Engineer: The target is the hydroxylating beta subunit of a bacterial dioxygenase system.

Target sequence: MTDTTTTDTVTTDTEYVAAGRDLWWEIQDFFFMEADLLDTRQFDAWLALLHPQIEYRMPLARNVRRDQRDHEYTRPGESAWFDEGIETLSQRVAQINTGIHWAEEPASRISHLITNVRVFVPRGACAEPERVQAHSRFLVYQNRLQTETNLLVGRREDLLLRVDGQWRIRRRLILLNQNVLTAKALTTFF

Starting binder: ETFEELVLRLILELIEKIEEAKRAGDKEKARRYRQAKWQLIDLAAAGSLSSEELEEVFEEMLEAIQ

In silico complex, binder last:
């Protein structure tokens, strides 16, 4: 959880302040459009929302004592469930697009519900800033067949950059609220 | 050890192999281990393999890459 240049992100960071309502709505709309792309399996279009230097990370979590909370998640450079850049995310999408029948038959029904969006800008930012930090919560519903249902709950901390007039995800930190993962949880994008 | 615990353990072994290859500067081996990680995730998620069968596939993946 940091700002990149960066994502020390939180409202206690004196470098960043809450965005105004218009920008807040704009970022929510971006997240809702992103969720729709993922839910309708438009993965090539989803890749187009990513910055070429994206850092996409879901750290390993540890059960720690209260006095060791700064060790609850693995740090950048340490092992993570996801530690991906544009090349490796593109490789994953290409693999999905090959459509190996037995591995994806029948395909999961998935729904990304994105909520509790907070948007922050650098103190003194102009009216149309080129970078924002955004926090969101997610609930991802996965259903396959009549009996396989998963609910994945967590939060994201994002750095978004405006590139050629469009928002791109430069960094996504995914913090899952579940201690136990399944392989199915690792098949989805967050 | 449950099936899901086995799956996560095997995935973590592949993650370690990826990091070792990256530290060694072997980009092709890192790419191959990463592909194996995603294939293992998909196979486990499909739910068609027993624990024994999944471990056999895993060992075959390691042999093919090493």
């Amino acid at each position: 959880m940091t700002d990149t240049t960066t994502t020390d992100t939180v409202t206690t960071d004196t470098e960043y302040v809450a965005a105004g309502r218009d920008l807040w709505w704009e970022i929510q709309d971006f997240f809702f459009m992103e969720a729709d792309l993922l839910d309708t399996r438009q993965f090539d279009a989803w890749l187009a929302l990513l910055h070429p230097q994206i850092e996409y990370r879901m750290p390993l979590a540890r059960n720690v004592r209260r006095d060791q909370r700064d060790h609850e998640y693995t740090r950048p450079g340490e092992s993570a469930w996801f530690d991906e850049g544009i090349e490796t995310l593109s490789q994953r999408v290409a693999q999905i697009n090959t459509g190996i029948h037995w591995a994806e038959e029948p395909a999961s029904r998935i729904s990304h519900l994105i909520t509790n969006v907070r948007v922050f800008v650098p103190r003194g930012a102009c009216a149309e800033p080129e970078r924002v930090q955004a926090h969101s919560r997610f609930l991802v519903y996965q259903n396959r067949l009549q009996t396989e249902t998963n609910l994945l709950v967590g939060r994201r901390e994002d750095l978004l950059l405006r590139v050629d007039g469009q928002w791109r995800i430069r960094r996504r930190l995914i913090l899952l609220n579940q201690n136990v993962l399944t392989a199915k949880a690792l098949t989805t994008f967050f | 050890e449950t099936f899901e615990e086995l799956v996560l353990r095997l995935i973590l072994e592949l993650i370690e192999k990826i990091e070792e290859a990256k530290r060694a500067g072997d980009k092709e081996k890192a790419r191959r281990y990463r592909q194996a990680k995603w294939q293992l995730i998909d196979l486990a998620a499909a739910g068609s393999l027993s624990s024994e069968e999944l471990e056999e596939v895993f060992e075959e993946m390691l042999e093919a890459i090493q």

The structures and binding outcomes here are all predictions, with no experimental data behind them.

With E4D and L43P, is predicted binding tightened or loosened?

Analyst: Loosened, by the look of it. The binder's Asp4 adds a hydrogen bond to the target's Ala183 backbone, but Pro43 gives up leucine's contact with target Trp102, and binder Ala45 loses its backbone hydrogen bond to target Arg144. Proline may be disturbing the second helix. The starting binder remains our reference.

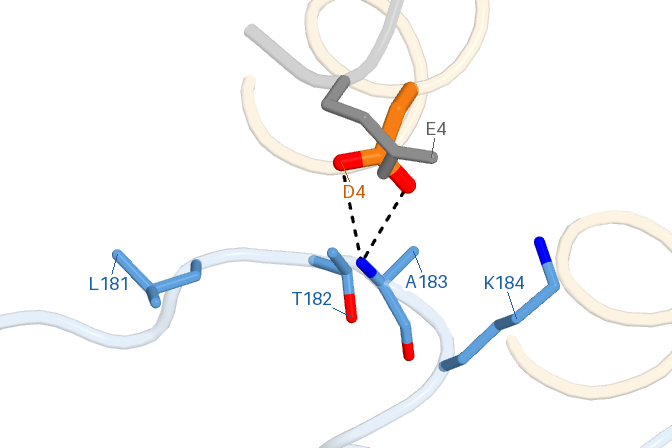
E4D beside target Thr182 and Ala183, with the old side chain gray, the new one orange and target residues blue. Here and below, any dashes link polar atoms that lie close in one sampled model; only those that persist from model to model count as bonds in the text.

Engineer: Do E19Q and R34K make this a weaker binder in the predictions?

Analyst: No, a stronger one, and it becomes the reference. The binder's Glu19 sits near the target's Asp83, so neutral Gln19, which rests against target Ser79, plausibly relieves repulsion. Binder Lys34 trades arginine's salt bridge with target Glu84 for a hydrogen bond to the Asp83 backbone. Either replacement could be responsible.

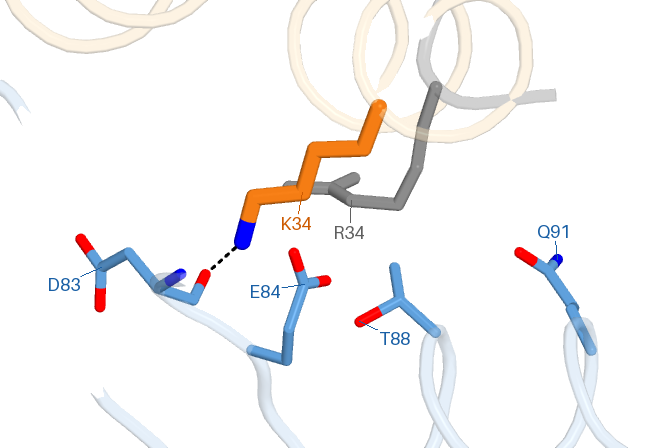
R34K with target Asp83, Glu84 and Thr88.

Engineer: Which word fits predicted binding with K22N and W38Y, stronger or weaker?

Analyst: Neither; about equal, so the reference stays. Binder position 22 loses its salt bridge to target Asp83. Tyr38 keeps tryptophan's contacts with target Phe82, Glu84 and Arg92, adding Thr88 and a hydrogen bond to Glu84. The effects may cancel.

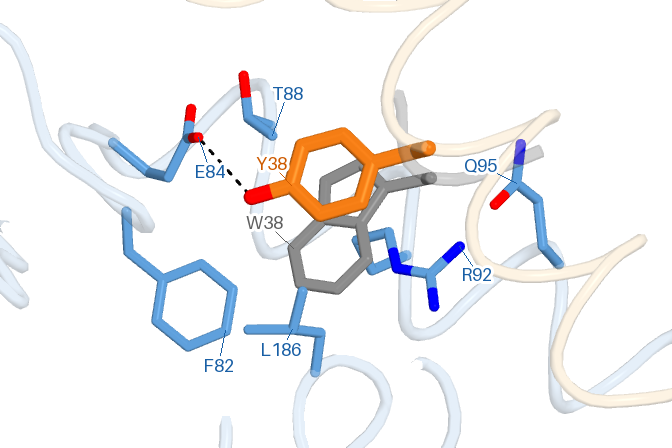
W38Y among target Phe82, Glu84, Thr88 and Arg92.

Engineer: Should we expect the design with K27R, R31I and W38F to bind worse than the reference?

Analyst: No, it should bind better, and all three carry forward. The salt bridge to target Glu87 passes from binder position 31 to Arg27, while Ile31 settles against target Thr88. Phe38 reaches the same target residues as tryptophan with a smaller ring. Their contributions can't be separated.

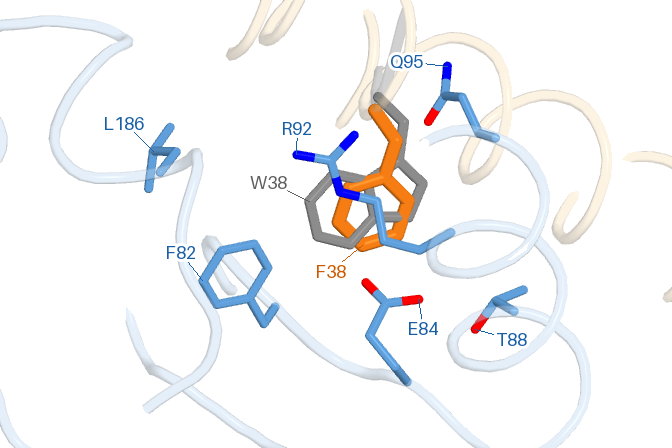
W38F among target Phe82, Glu84 and Arg92.

Engineer: With I15W and A46L, does modelled binding tighten or loosen?

Analyst: It loosens, so neither is kept. Binder Trp15 meets target Glu78 and Ser79 but loses isoleucine's hold on Trp81, perhaps through bulk. The binder's Leu46 reaches target Trp102, while its Leu8 comes away from the target loop spanning Val180 to Thr182.

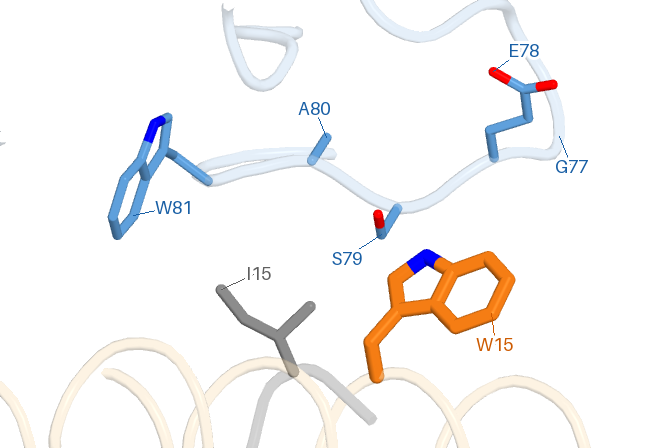
I15W near target Glu78, Ser79 and Trp81.

Engineer: Do Q35M and S48K give a weaker predicted binder?

Analyst: No, a stronger one, which becomes the reference. Where glutamine only grazes the target, Met35 lies along the target helix at Thr88, Gln91, Arg92 and Gln95, probably covering the carbon-rich parts of those polar side chains. In the binder's loop, Lys48 forms a salt bridge with target Glu105, where serine has no lasting contact. Both may help.

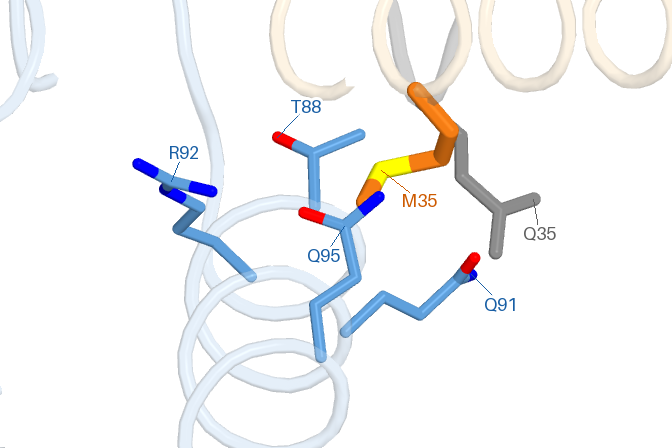
Q35M with target Thr88, Gln91, Arg92 and Gln95.

Engineer: Stronger or weaker: what is the prediction for K22R, F38A and A45F?

Analyst: Much weaker, so the design is dropped. Binder Arg22 keeps the bridge to target Asp83, but Ala38 no longer reaches target Phe82 or Glu84. Although Phe45 gains target Ala183, Lys184 and Thr187, the bridge from binder Asp42 to target Arg92 breaks. Removing the ring at 38 may leave a gap.

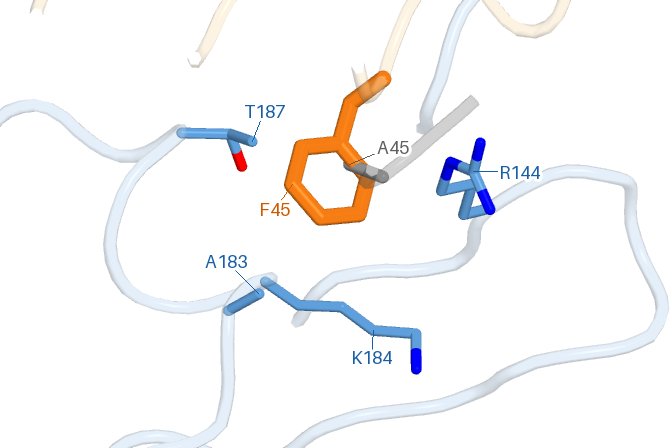
A45F near target Arg144, Ala183, Lys184 and Thr187.

Engineer: For deciding what to keep, is the design with L8N, I15M and K37V expected to bind worse?

Analyst: Yes, worse than the reference, which stays. Binder Asn8 exchanges nonpolar contacts with target Trp81, Val180 and Leu181 for a hydrogen bond to the Ala183 backbone. Binder Met15 still touches Trp81, but Val37 loses lysine's hydrogen bond to that residue's backbone and its bridge to target Glu84. Binder Lys34 picks up both, apparently without making up for everything lost.

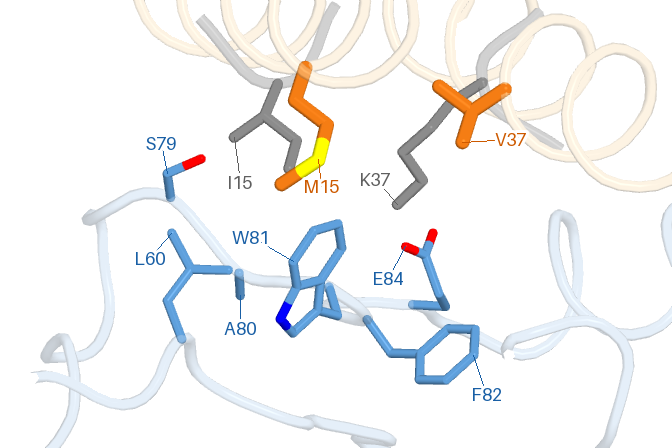
I15M and K37V around target Leu60, Trp81 and Glu84.

Engineer: With I15T, Q39H and D42H, is computed binding tightened or loosened?

Analyst: Greatly loosened, and none is kept. Binder Thr15 loses target Trp81, and position 39 remains peripheral. His42 hydrogen-bonds to target Glu104 in place of aspartate's bridge to Arg92, and binder Lys37 loses its bridge to target Glu84. The cost may come from losing nonpolar contact and charge pairing together.

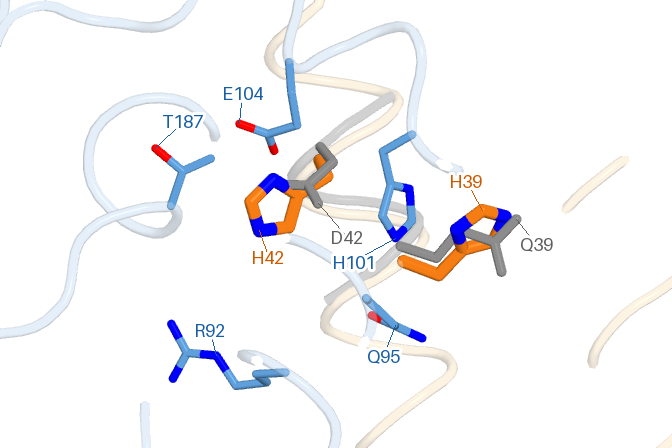
D42H and Q39H near target Arg92, His101 and Glu104.

Engineer: Do F38Y, I41M and A45D weaken predicted binding?

Analyst: Yes, so the reference holds. Binder Tyr38 adds a hydrogen bond to target Glu84, but Met41 keeps only target Leu186, losing Ala183 and Thr187. Binder Asp45 bridges to target Arg144 and Lys184 while approaching the like-charged Glu148. Poorer fit or repulsion may outweigh the new bonds.

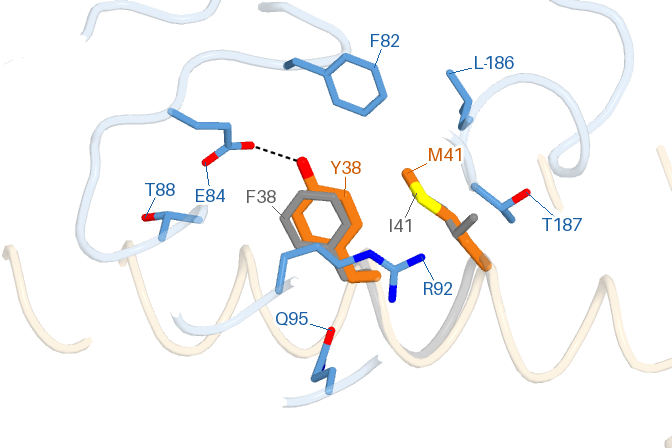
F38Y and I41M with target Phe82, Glu84, Leu186 and Thr187.

Engineer: Which describes modelled binding with L8F, I41T and A44K, stronger or weaker?

Analyst: Far weaker, so these are set aside. Binder Phe8 loses target Leu181, and Thr41 loses target Ala183 and Thr187, although binder Lys44 gains a hydrogen bond to the target's Lys184 backbone. Reduced contact at position 41 is again a suspect.

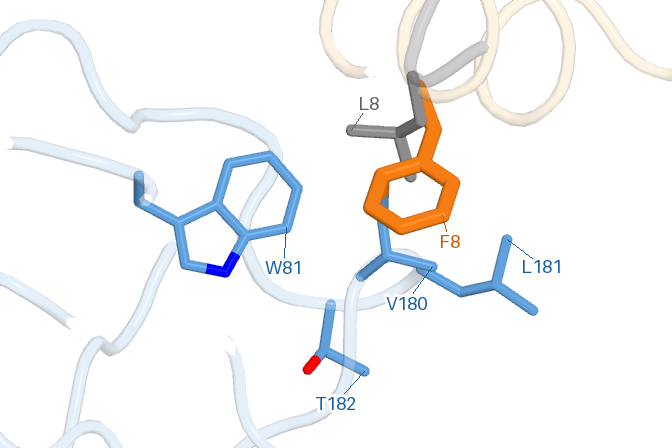
L8F beside target Trp81, Val180 and Leu181.

Engineer: Should we expect K34H with Q39H to bind worse than the reference?

Analyst: Yes, worse, and neither carries forward. Binder His34 hydrogen-bonds to target Glu84 instead of the Asp83 backbone, while His39 only brushes target Gln95. The binder's Ile31 and Met35 both lose target Thr88, suggesting a less snug second helix.

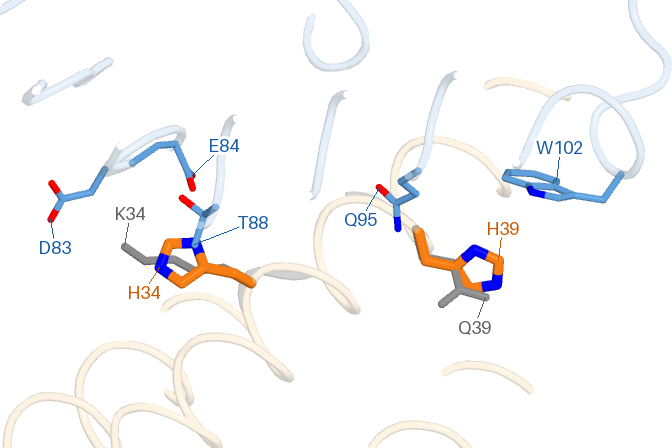
K34H and Q39H near target Asp83, Glu84, Thr88 and Gln95.

Engineer: Do I11F and K34N tighten or loosen predicted binding?

Analyst: They loosen it, leaving the reference in place. Binder Phe11 touches target Trp81 and Leu186, as isoleucine does. Asn34, like histidine, swaps the target's Asp83 backbone for Glu84. That hints at a preference for lysine, though the larger ring at 11 could also contribute.

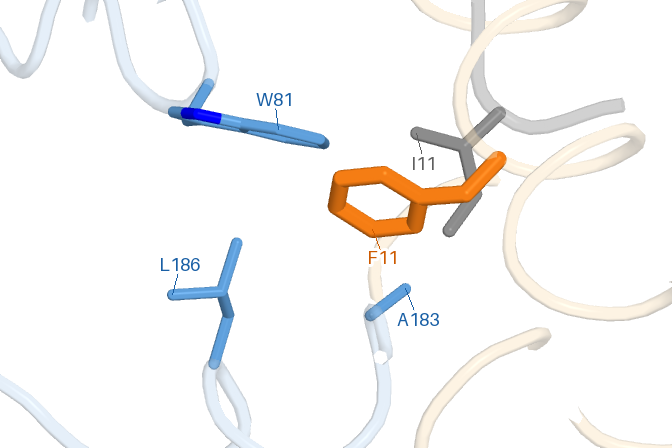
I11F beside target Trp81, Ala183 and Leu186.

Engineer: Do L8E, L12K and A46D make the modelled binder weaker?

Analyst: No, binding is about unchanged, and so the reference stays. Binder Glu8 and Lys12 both retain target Trp81, but contacts with target Val180, Leu181 and Leu60 disappear. Binder Asp46 trades a backbone hydrogen bond to target Arg144 for contact with Trp102, near the like-charged Glu105. The contacts don't explain why this is tolerated.

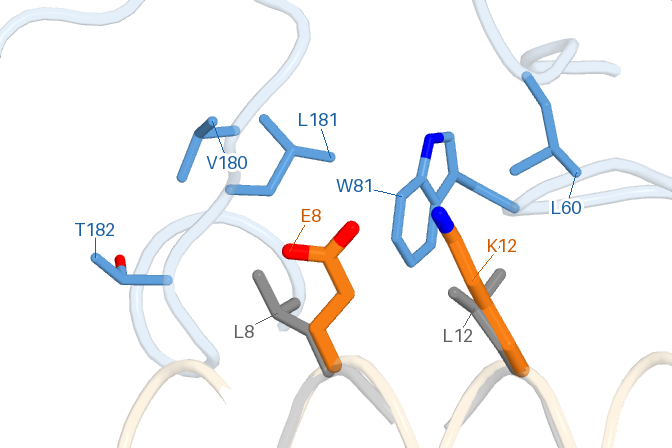
L8E and L12K with target Leu60, Trp81, Val180 and Leu181.

Engineer: Is predicted binding stronger or weaker with L8M, K17E and S51N?

Analyst: Neither; about equal, and they aren't adopted. Binder Met8 keeps target Trp81 and Leu181 and exchanges Val180 for Thr182. Binder positions 17 and 51 have no persistent contact before or after.

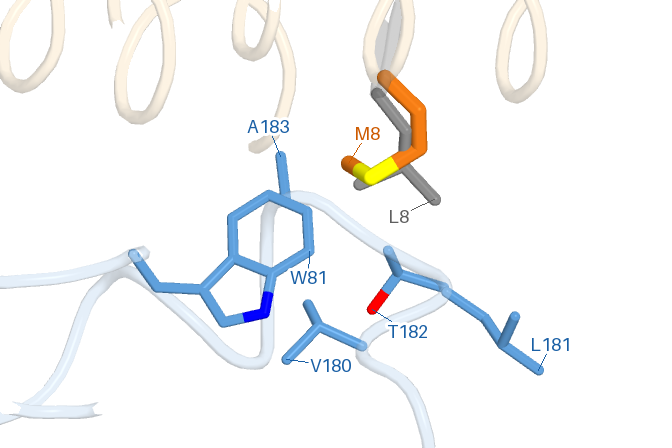
L8M beside target Trp81, Leu181 and Thr182.

Engineer: Is the design with R27E and A45V expected to bind worse?

Analyst: No, about the same as the reference, which we keep. Binder Glu27 forfeits the bridge to target Glu87, and binder Ala46 loses its backbone bond to target Arg144. Val45 retains its own bond to Arg144 and adds target Ala183, Lys184 and Thr187, possibly compensating.

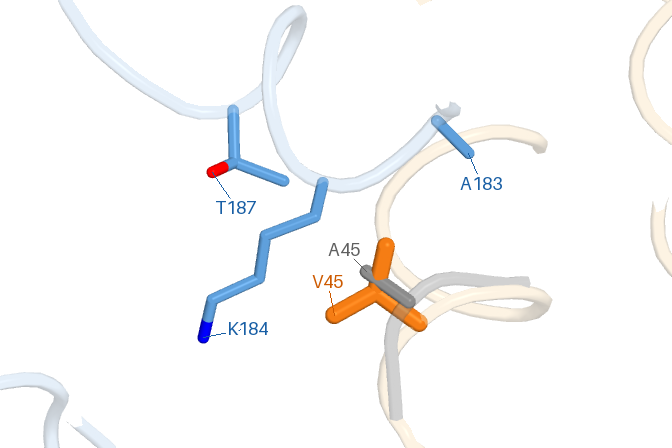
A45V with target Ala183, Lys184 and Thr187.

Engineer: With L8F and K34H, is predicted binding tightened or loosened?

Analyst: Loosened, so neither is kept. Binder Phe8 trades target Val180 for Thr182, and His34 again leaves the target's Asp83 backbone for Glu84. Binder Gln19 loses target Gly77 and Ser79, and binder Ile31 loses target Thr88. This fits a role for Lys34 without isolating it.

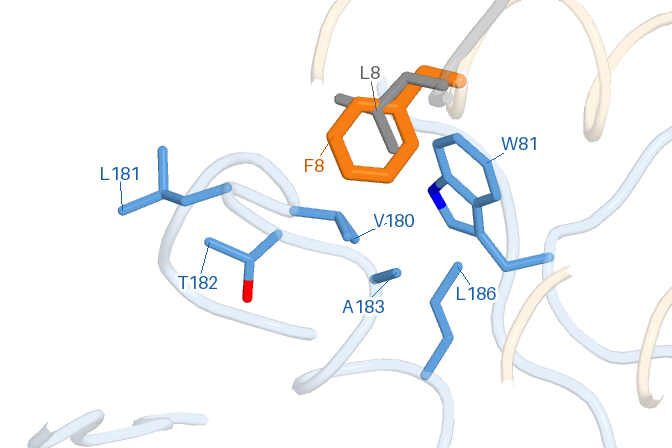
L8F among target Trp81, Val180, Leu181 and Thr182.

Engineer: Which design comes out best overall?

Analyst: The one carrying E19Q, K27R, R31I, R34K, Q35M, W38F and S48K. It is predicted to bind far better than the start, with a confidently modelled interface.

Final binder: ETFEELVLRLILELIEKIQEAKRAGDREKAIRYKMAKFQLIDLAAAGKLSSEELEEVFEEMLEAIQ

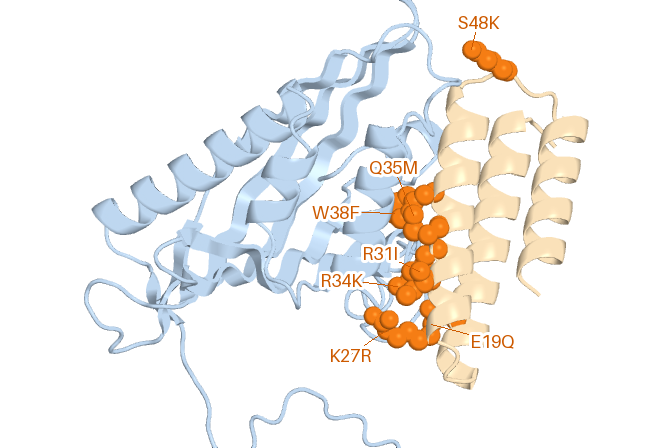
The final complex, with the target pale blue, the binder pale orange and side chains that differ from the start as orange spheres.

Engineer: What does this target want from a binder?

Analyst: The predictions favor nonpolar side chains around target Trp81, supplied by the first helix's Leu8, Ile11, Leu12 and Ile15, though positions 8 and 12 tolerate some change, even to charged residues. On the binder's second helix, they favor a ring at 38 against target Phe82, isoleucine at 41 against target Leu186 and Thr187, and Ile31 and Met35 beside target Thr88.

Around that core, they favor neutral Gln19 near the target's acidic Asp83, and binder Lys34 and Lys37 bonding to the target backbone. Binder Arg27, Asp42 and Lys48 pair with target Glu87, Arg92 and Glu105 respectively, while the backbone at binder Ala45 and Ala46 engages target Arg144.

They argue against proline at binder position 43, removing the ring at 38, and replacing Ile15, Lys34, Ile41 or Asp42 with the residues tried. Since every design combines replacements, each preference at a single position remains an inference.